Target, a DUF4279 domain-containing protein from Alteromonadales: MACYLRVYGDDLNVIELLEAHNIKPSKIWKKGLPRFKSAPSKLNSNSGFNVLISGAEWDEFEKQKLDALKYLEEHKSTLSSIAMYSGVDSGYLDFGIEWRDVTVQCDSFPPNLIKLVGQIGFGIELSQYTPDEEDD

Starting nanobody, numbered sequentially along the chain: QVQLVESGGGLVQVGGSLRLSCVVSGSIFSLSIVGWYRQAPGKRREMVADINIEDLTAYAGSVKGRFTISRDNAKKTSYLQMNNVKPEDTGVYYCRLKFLRPYWGQGTQVTVSS

Folding the sequences together gives this model.
């Protein structure tokens, strides 16, 4: 439930992409295979991979952002190449954060993280979880 | 609304040159990775060239050194200069714009004759 890089596409040869860039994924999925272990009738609509960027928890959003910034700085050239790889349709940094019990929840990103993600050609996703959804 | 219109396709002799153009309607052109893909009959669509917002380029190995991608943000146009073409370059060439998700043109046919 942390920060992940996600890269996917409808016609992506995910194994070829990973080998070409020497990437160690946390998870791989392939189009037409089961999407969920518990619901095998739901099939993936695309192929892709993710990488665990930060193991920081939902309540450690600042650490997630710092870890992401370090990862993007270290891998900018490789990630830019991945974003332009044959069959890659989308790439996102996905931040998993806690839905807090507040009237208005503000979660912000530093300008340099936004700049790097954009330069690479990826987007940002913010996944907001309640404690109950973690156990389901 | 984003529309992509390719042009410049046609018949070209082996070893010849051809320039493809893709005109994009929409303000997201300069914010996007722009690319060219191609598809030969009975084959999967494959990447030919991409160019990102900082003008970093990537090419398929089969076209490297022969093809050049470029962009003109003021004209919202991408170009693919195809030099020293080979029979295996025959196919339908698609312009692709990637901004959060891909947008595709309808394609333009390139036929390389010997």
């Amino acid at each position: 439930m942390a920060c992940y890089l996600r890269v996917y596409g409808d016609d992506l040869n995910v194994i070829e992409l990973l080998e070409a860039h020497n990437i160690k994924p946390s998870k791989i999925w392939k189009k037409g295979l089961p999407r969920f272990k518990s619901a095998p009738s739901k099939l993936n609509s695309n192929s892709g991979f993710n990488v665990l960027i930060s193991g920081a928890e939902w309540d450690e959003f600042e650490k997630q952002k710092l870890d992401a910034l370090k990862y993007l700085e270290e891998h900018k050239s490789t990630l830019s190449s991945i974003a332009m790889y044959s069959g890659v349709d989308s790439g996102y940094l996905d931040f998993g954060i806690e839905w807090r019990d507040v009237t208005v929840q503000c979660d912000s990103f530093p300008p340099n993280l936004i700049k790097l993600v954009g330069q690479i050609g990826f987007g940002i996703e913010l996944s907001q979880y309640t404690p109950d959804e973690e156990d389901d | 609304q984003v529309q992509l219109v390719e042009s410049g396709g046609g018949l070209v002799q082996v070893g010849g040159s051809l320039r493809l153009s893709c005109v994009v309607s929409g303000s997201i052109f300069s914010l996007s990775i722009v690319g060219w893909y191609r598809q030969a009959p009975g084959k999967r669509r494959e990447m030919v060239a991409d160019i990102n917002i900082e003008d970093l380029t990537a090419y398929a190995g089969s076209v490297k050194g022969r093809f050049t991608i470029s962009r003109d943000n003021a004209k919202k146009t991408s170009y693919l200069q195809m030099n020293n073409v080979k029979p295996e370059d025959t196919g339908v060439y698609y312009c692709r714009l990637k901004f959060l998700r891909p947008y595709w043109g309808q394609g333009t046919q390139v036929t390389v004759s010997s």

All structures and outcomes described here were predicted rather than measured, and real binding may differ.

## Round 1: N52S

The CDR2 substitution N52S ranked worse than the starting design, which remained the template. Asn52 had rested against target Met84, whereas the serine variant could not be placed reliably on the target. The shorter side chain may have covered too little of the methionine.

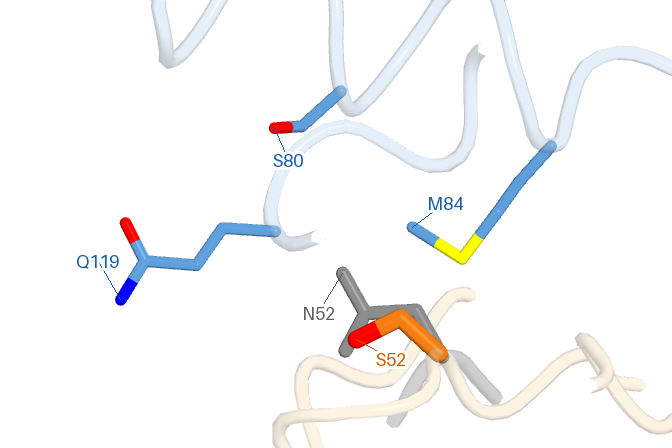
N52S near target Ser80, Met84 and Gln119, with the old side chain in gray, the new one in orange and target residues in blue. These views use one predicted model apiece and draw its polar contacts as dashes; the text goes by what most predictions agree on, which may be fewer bonds.

## Round 2: D50S

D50S, also in CDR2, scored above the template and replaced it. Asp50 had pressed against target Met84, which serine only grazed. Binder Ala58 also loosened against Met84, and binder Leu100 lost a backbone hydrogen bond to target Ser90. These losses did not explain the gain, which may have come from removing a charge beside a nonpolar side chain.

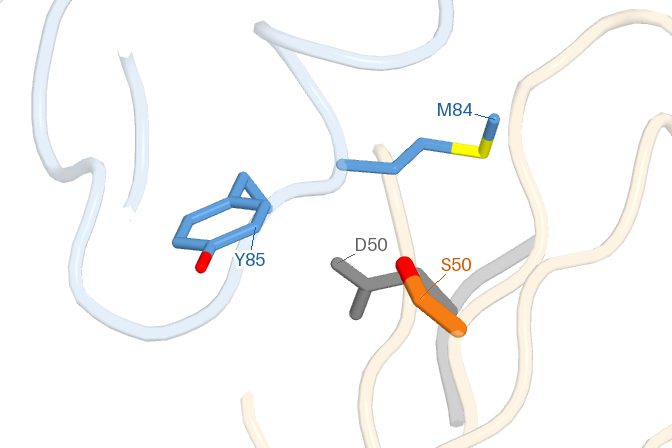
D50S beside target Met84 and Tyr85.

## Round 3: I51T and A58L

Together, I51T and A58L ranked better and were carried forward. Position 51 remained marginal to target Met84, but Leu58 lay against both Met84 and Tyr85, where alanine had made little contact. Within CDR2, Ser50 gained close contact with Met84 and Leu56 lost it. Fuller hydrophobic coverage was a plausible cause, although the two substitutions were not separated.

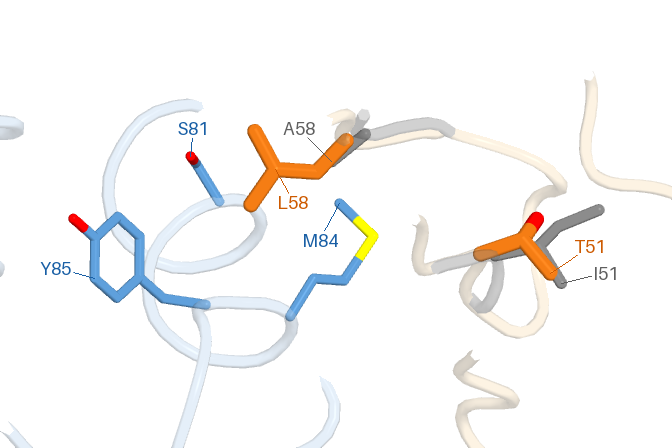
I51T and A58L with target Ser81, Met84 and Tyr85.

## Round 4: S50K, N52R and K98R

The combination of S50K, N52R and K98R scored far below the template. Ser50 and Asn52 had flanked target Met84, the serine hydrogen bonding to its backbone, while Lys98 in CDR3 had met target Asp89 and the Gly121 backbone. No dependable complex emerged. Two long cationic side chains may have fitted poorly around the methionine, but K98R could also have contributed.

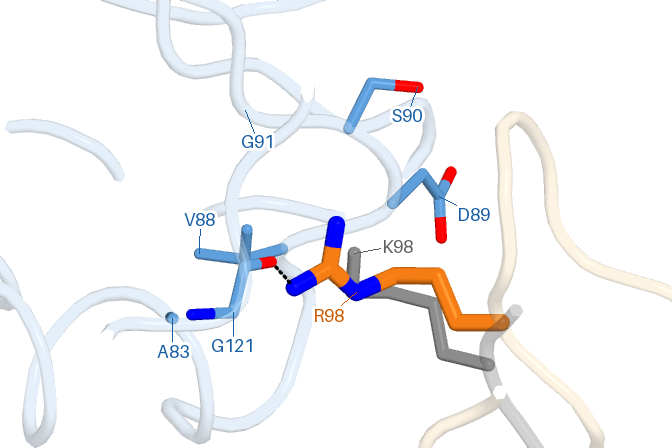
K98R among target Ala83, Val88, Asp89 and Gly121.

## Round 5: I33V and L58V

With I33V and L58V, the design ranked far worse. Ile33 in CDR1 had covered target Ala83 and Met84, and Leu58 had covered Met84 and Tyr85. The variant's orientation was uncertain. Both substitutions kept hydrophobic character while removing a carbon, suggesting that reach and shape mattered on this patch.

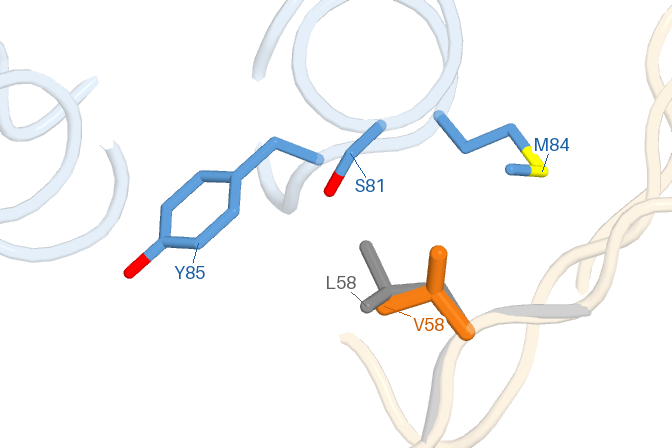
L58V near target Ser81, Met84 and Tyr85, with the variant superimposed on the template's pose.

## Round 6: L56F

L56F alone put the design far below the template. Leu56 in CDR2 had only brushed target Ser80 and Met84, yet phenylalanine left the nanobody without a well-defined placement. The rigid aromatic ring may have been too bulky to sit beside the target helix.

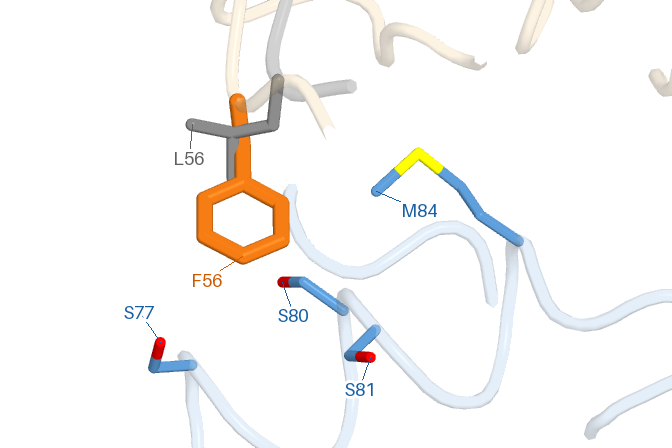
L56F alongside target Ser77, Ser80, Ser81 and Met84.

## Round 7: T57L

T57L ranked about level with the template and was not retained. Thr57 in CDR2 had scarcely reached target Met84, and leucine made no consistent target contact. The added hydrophobic surface apparently had nothing to bury itself against.

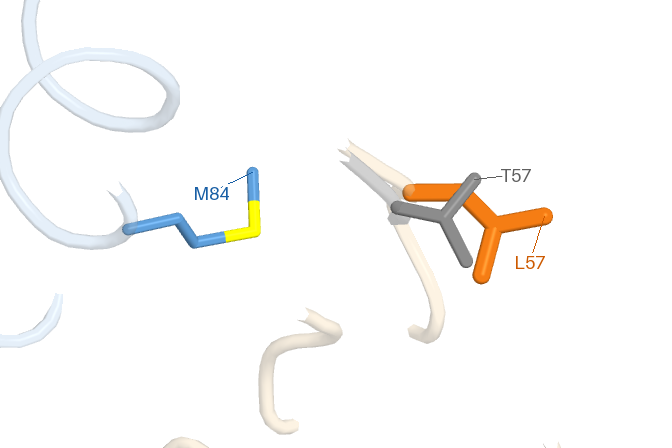
T57L and target Met84.

## Round 8: E54L, L58Q and K98D

A variant carrying E54L, L58Q and K98D ranked far worse. Glu54 in CDR2 had formed a salt bridge with target Lys76 and a hydrogen bond with target Gln119, neither possible for a leucine side chain. L58Q made the partner of target Met84 and Tyr85 polar, and K98D risked repelling target Asp89. Any of these could have explained why no reliable complex was predicted.

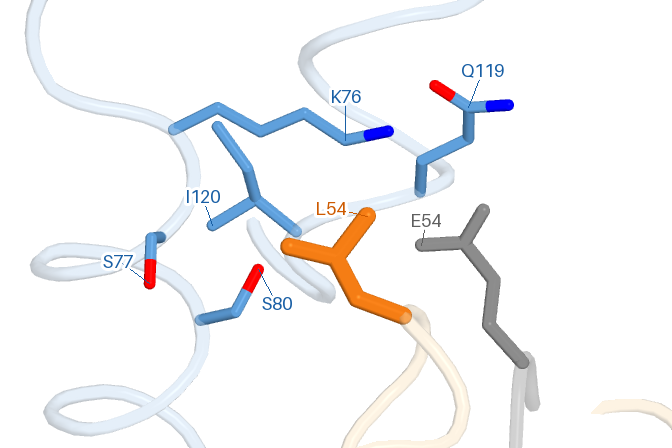
E54L near target Lys76 and Gln119, with the variant overlaid on the template's pose.

## Round 9: I33T

On its own, I33T scored far below the template. Isoleucine had supplied a nonpolar surface for target Ala83 and Met84, and with threonine the binding mode became uncertain. Threonine is similarly branched but smaller and polar, so this position appeared to need hydrophobic bulk.

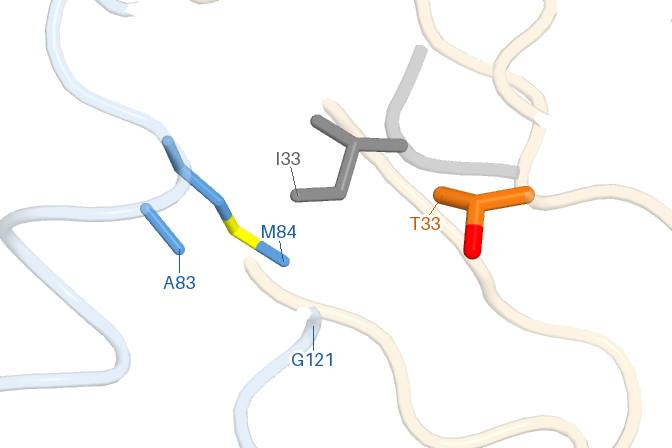
I33T beside target Ala83, Met84 and Gly121.

## Round 10: K98N, F99Y and L100G

The CDR3 substitutions K98N, F99Y and L100G ranked better, and all three entered the template. Asn98 hydrogen bonded to the backbone of target Val88 and Asp89, replacing lysine's contacts with Asp89 and Gly121. Gly100 formed backbone hydrogen bonds with target Ser90 and Tyr92, whereas leucine had only skimmed Tyr92. Neither residue at position 99 engaged the target consistently. Closer pairing with the target strand probably helped, but no single substitution could be credited.

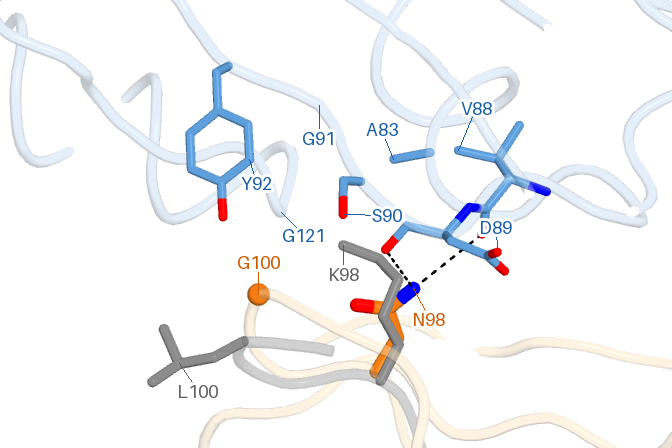
K98N and L100G along target Val88, Asp89, Ser90 and Tyr92.

## Round 11: S50Q and T57E

Pairing S50Q with T57E gave a design that scored below the new template. Gln50 kept serine's contacts with target Met84, including the backbone hydrogen bond, while Glu57 had no stable partner on the target. Elsewhere, binder Leu58 lost target Tyr85, and binder Asn98 lost its bond to target Val88. The larger residue or the added charge may have disturbed the surrounding fit.

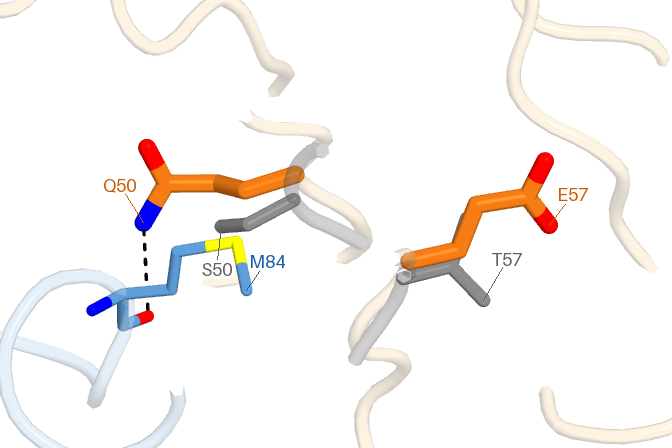
S50Q and T57E with target Met84.

## Round 12: I33V and I53L

I33V combined with I53L ranked far worse. Val33 still met target Met84 but no longer reached Ala83. Ile53 in CDR2 had leaned on target Gln119, whereas leucine made only glancing contact with Gly118. Each conservative substitution thus gave up a contact, and either loss could have mattered.

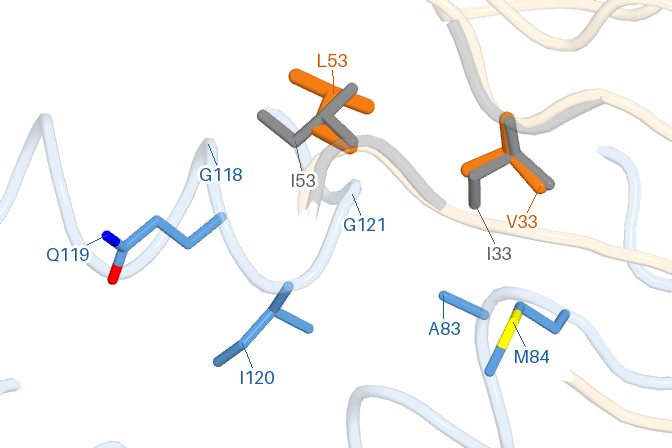
I33V and I53L near target Ala83, Met84, Gly118 and Gln119.

## Round 13: S50M

The single substitution S50M scored far below the template. Methionine still touched target Met84 but lacked serine's hydrogen bond to its backbone. In the binder framework, Tyr37 lost its hydrogen bond to the backbone of target Gly87, and Met47 lost both packing and a backbone hydrogen bond with target Ser86. The longer side chain may have pushed the framework away from this loop.

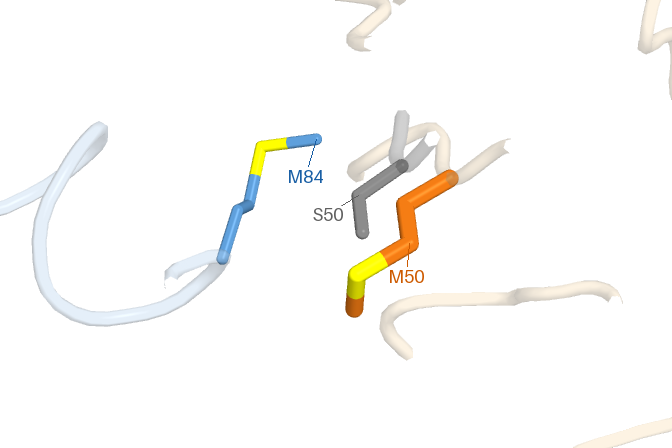
S50M next to target Met84.

## Round 14: S50D, L58A and N98K

Restoring three starting residues through S50D, L58A and N98K made the design rank worse. Asp50 lacked the hydrogen bond to target Met84, and Ala58 reached Met84 but not Tyr85. Lys98 bonded to the backbone of target Ala83 and Val88 and lay against Asp89, without asparagine's bond to that residue. The result supported the earlier substitutions as a group.

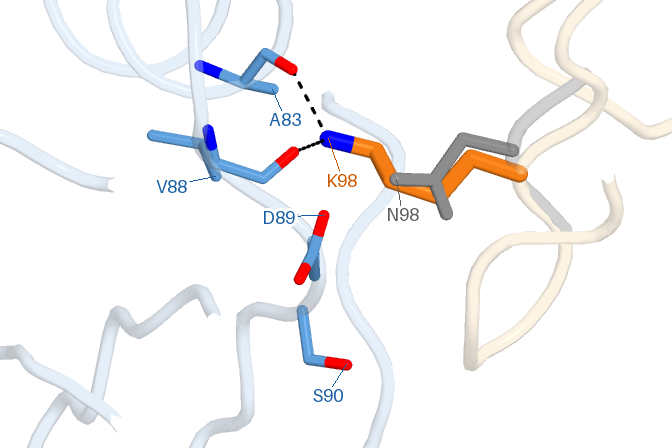
N98K with target Ala83, Val88, Asp89 and Ser90.

## Round 15: T57A, G100K and P102L

The T57A, G100K and P102L variant scored far below the template. Gly100 had hydrogen bonded to target Ser90 and Tyr92, and Pro102 had sat against target Asp89, but the variant found no convincing position. Since Thr57 was peripheral, a likelier cause was that replacing a flexible glycine and a rigid proline reshaped CDR3.

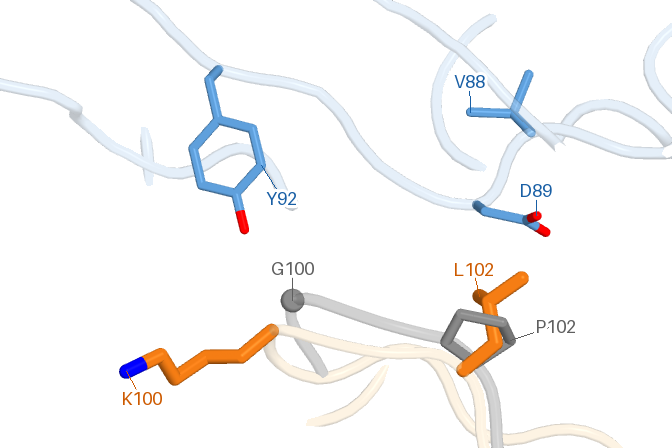
G100K and P102L near target Val88, Asp89 and Tyr92, with the variant superimposed on the template's pose.

## Round 16: E54A and L56E

E54A together with L56E ranked far worse. Ala54 lost the salt bridge to target Lys76 and most contact with Gln119. Glu56 took over the bridge, and the nanobody shifted. Binder Tyr37 switched its hydrogen bond from target Gly87 to Met84, and binder Arg45 replaced Met47 in bonding to target Ser86. Binder Asn52 gained a bond to target Gln119, while binder Ile33 lost target Ala83. Relocating the charge seemed to preserve the ion pair at the expense of the overall fit.

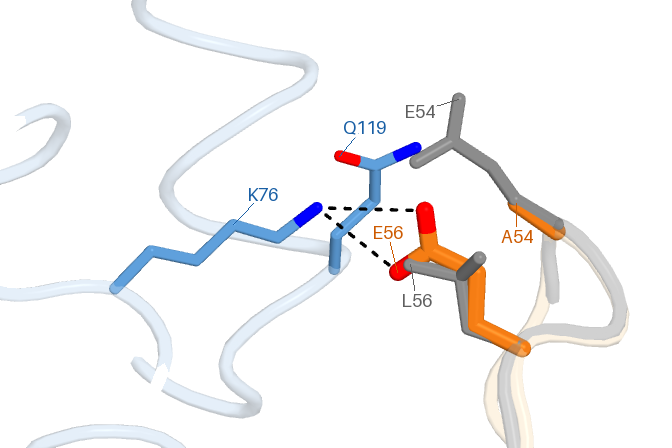
E54A and L56E with target Lys76 and Gln119, the previous binder overlaid on the new pose.

## Round 17: S50D, L58V and N98K

With S50D, L58V and N98K, the design scored far below the template. The replaced residues had engaged target Met84, Tyr85, Val88 and Asp89, and no trustworthy arrangement was found without them. This variant differed from that of round 14 only in having valine rather than alanine at position 58, which implicated valine in the larger drop. Size alone could not explain that, so branching next to the backbone may have been unfavorable.

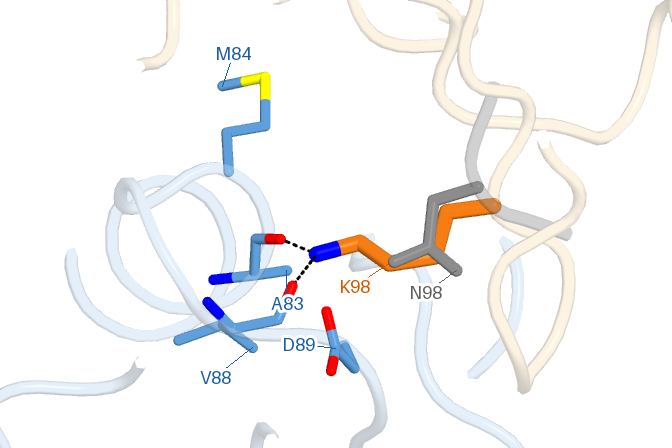
N98K near target Ala83, Met84, Val88 and Asp89.

## Round 18: I53E and G100L

I53E and G100L jointly ranked worse, leaving the template unchanged. Glu53 only grazed target Gly118 and Gln119, where isoleucine had fitted against Gln119. Leu100 kept the backbone hydrogen bonds to target Ser90 and Tyr92, so these did not require glycine. The contacts pointed to position 53, although its effect was not isolated.

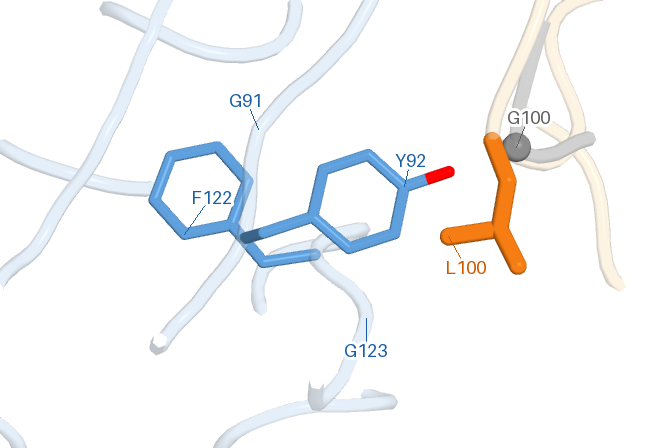
G100L beside target Gly91, Tyr92, Phe122 and Gly123.

## Final design and target preferences

The best design was the template from round 10: QVQLVESGGGLVQVGGSLRLSCVVSGSIFSLSIVGWYRQAPGKRREMVASTNIEDLTLYAGSVKGRFTISRDNAKKTSYLQMNNVKPEDTGVYYCRLNYGRPYWGQGTQVTVSS

It carried D50S, I51T, A58L, K98N, F99Y and L100G, ranked far better than the starting nanobody, and had a confidently predicted interface.

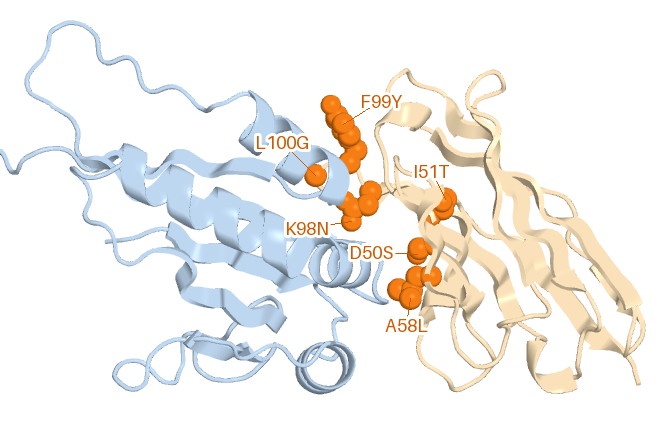
The final complex, with the target in pale blue, the binder in pale orange and side chains that differ from the start as orange spheres.

The predictions favored a close, uncharged fit around target Met84. On the binder, this meant hydrophobic Ile33 extending to target Ala83, Leu58 extending to target Tyr85, Asn52 alongside, and a small hydrogen-bonding serine at position 50. Nearby, they favored nonpolar Ile53 against target Gln119 and an acidic residue at position 54 facing target Lys76.

Along the target's loop and strand, the preferred design relied largely on hydrogen bonds involving the backbone. In CDR3, short, polar Asn98 bonded to target Val88 and Asp89, and Gly100 to target Ser90 and Tyr92. Binder Arg96 bonded to Val88 and paired its charge with Asp89, against which binder Pro102 rested. Framework Tyr37, Arg44 and Met47 engaged target Gly87, Asp11 and Ser86, respectively, although these three and Arg96 were never varied.

The predictions argued against smaller residues at binder positions 33 and 52, long side chains at 50, phenylalanine at 56, valine at 58, and moving the acid from 54 to 56. Overall, they favored side chains that covered the Met84 patch while leaving the neighboring backbone hydrogen bonds intact.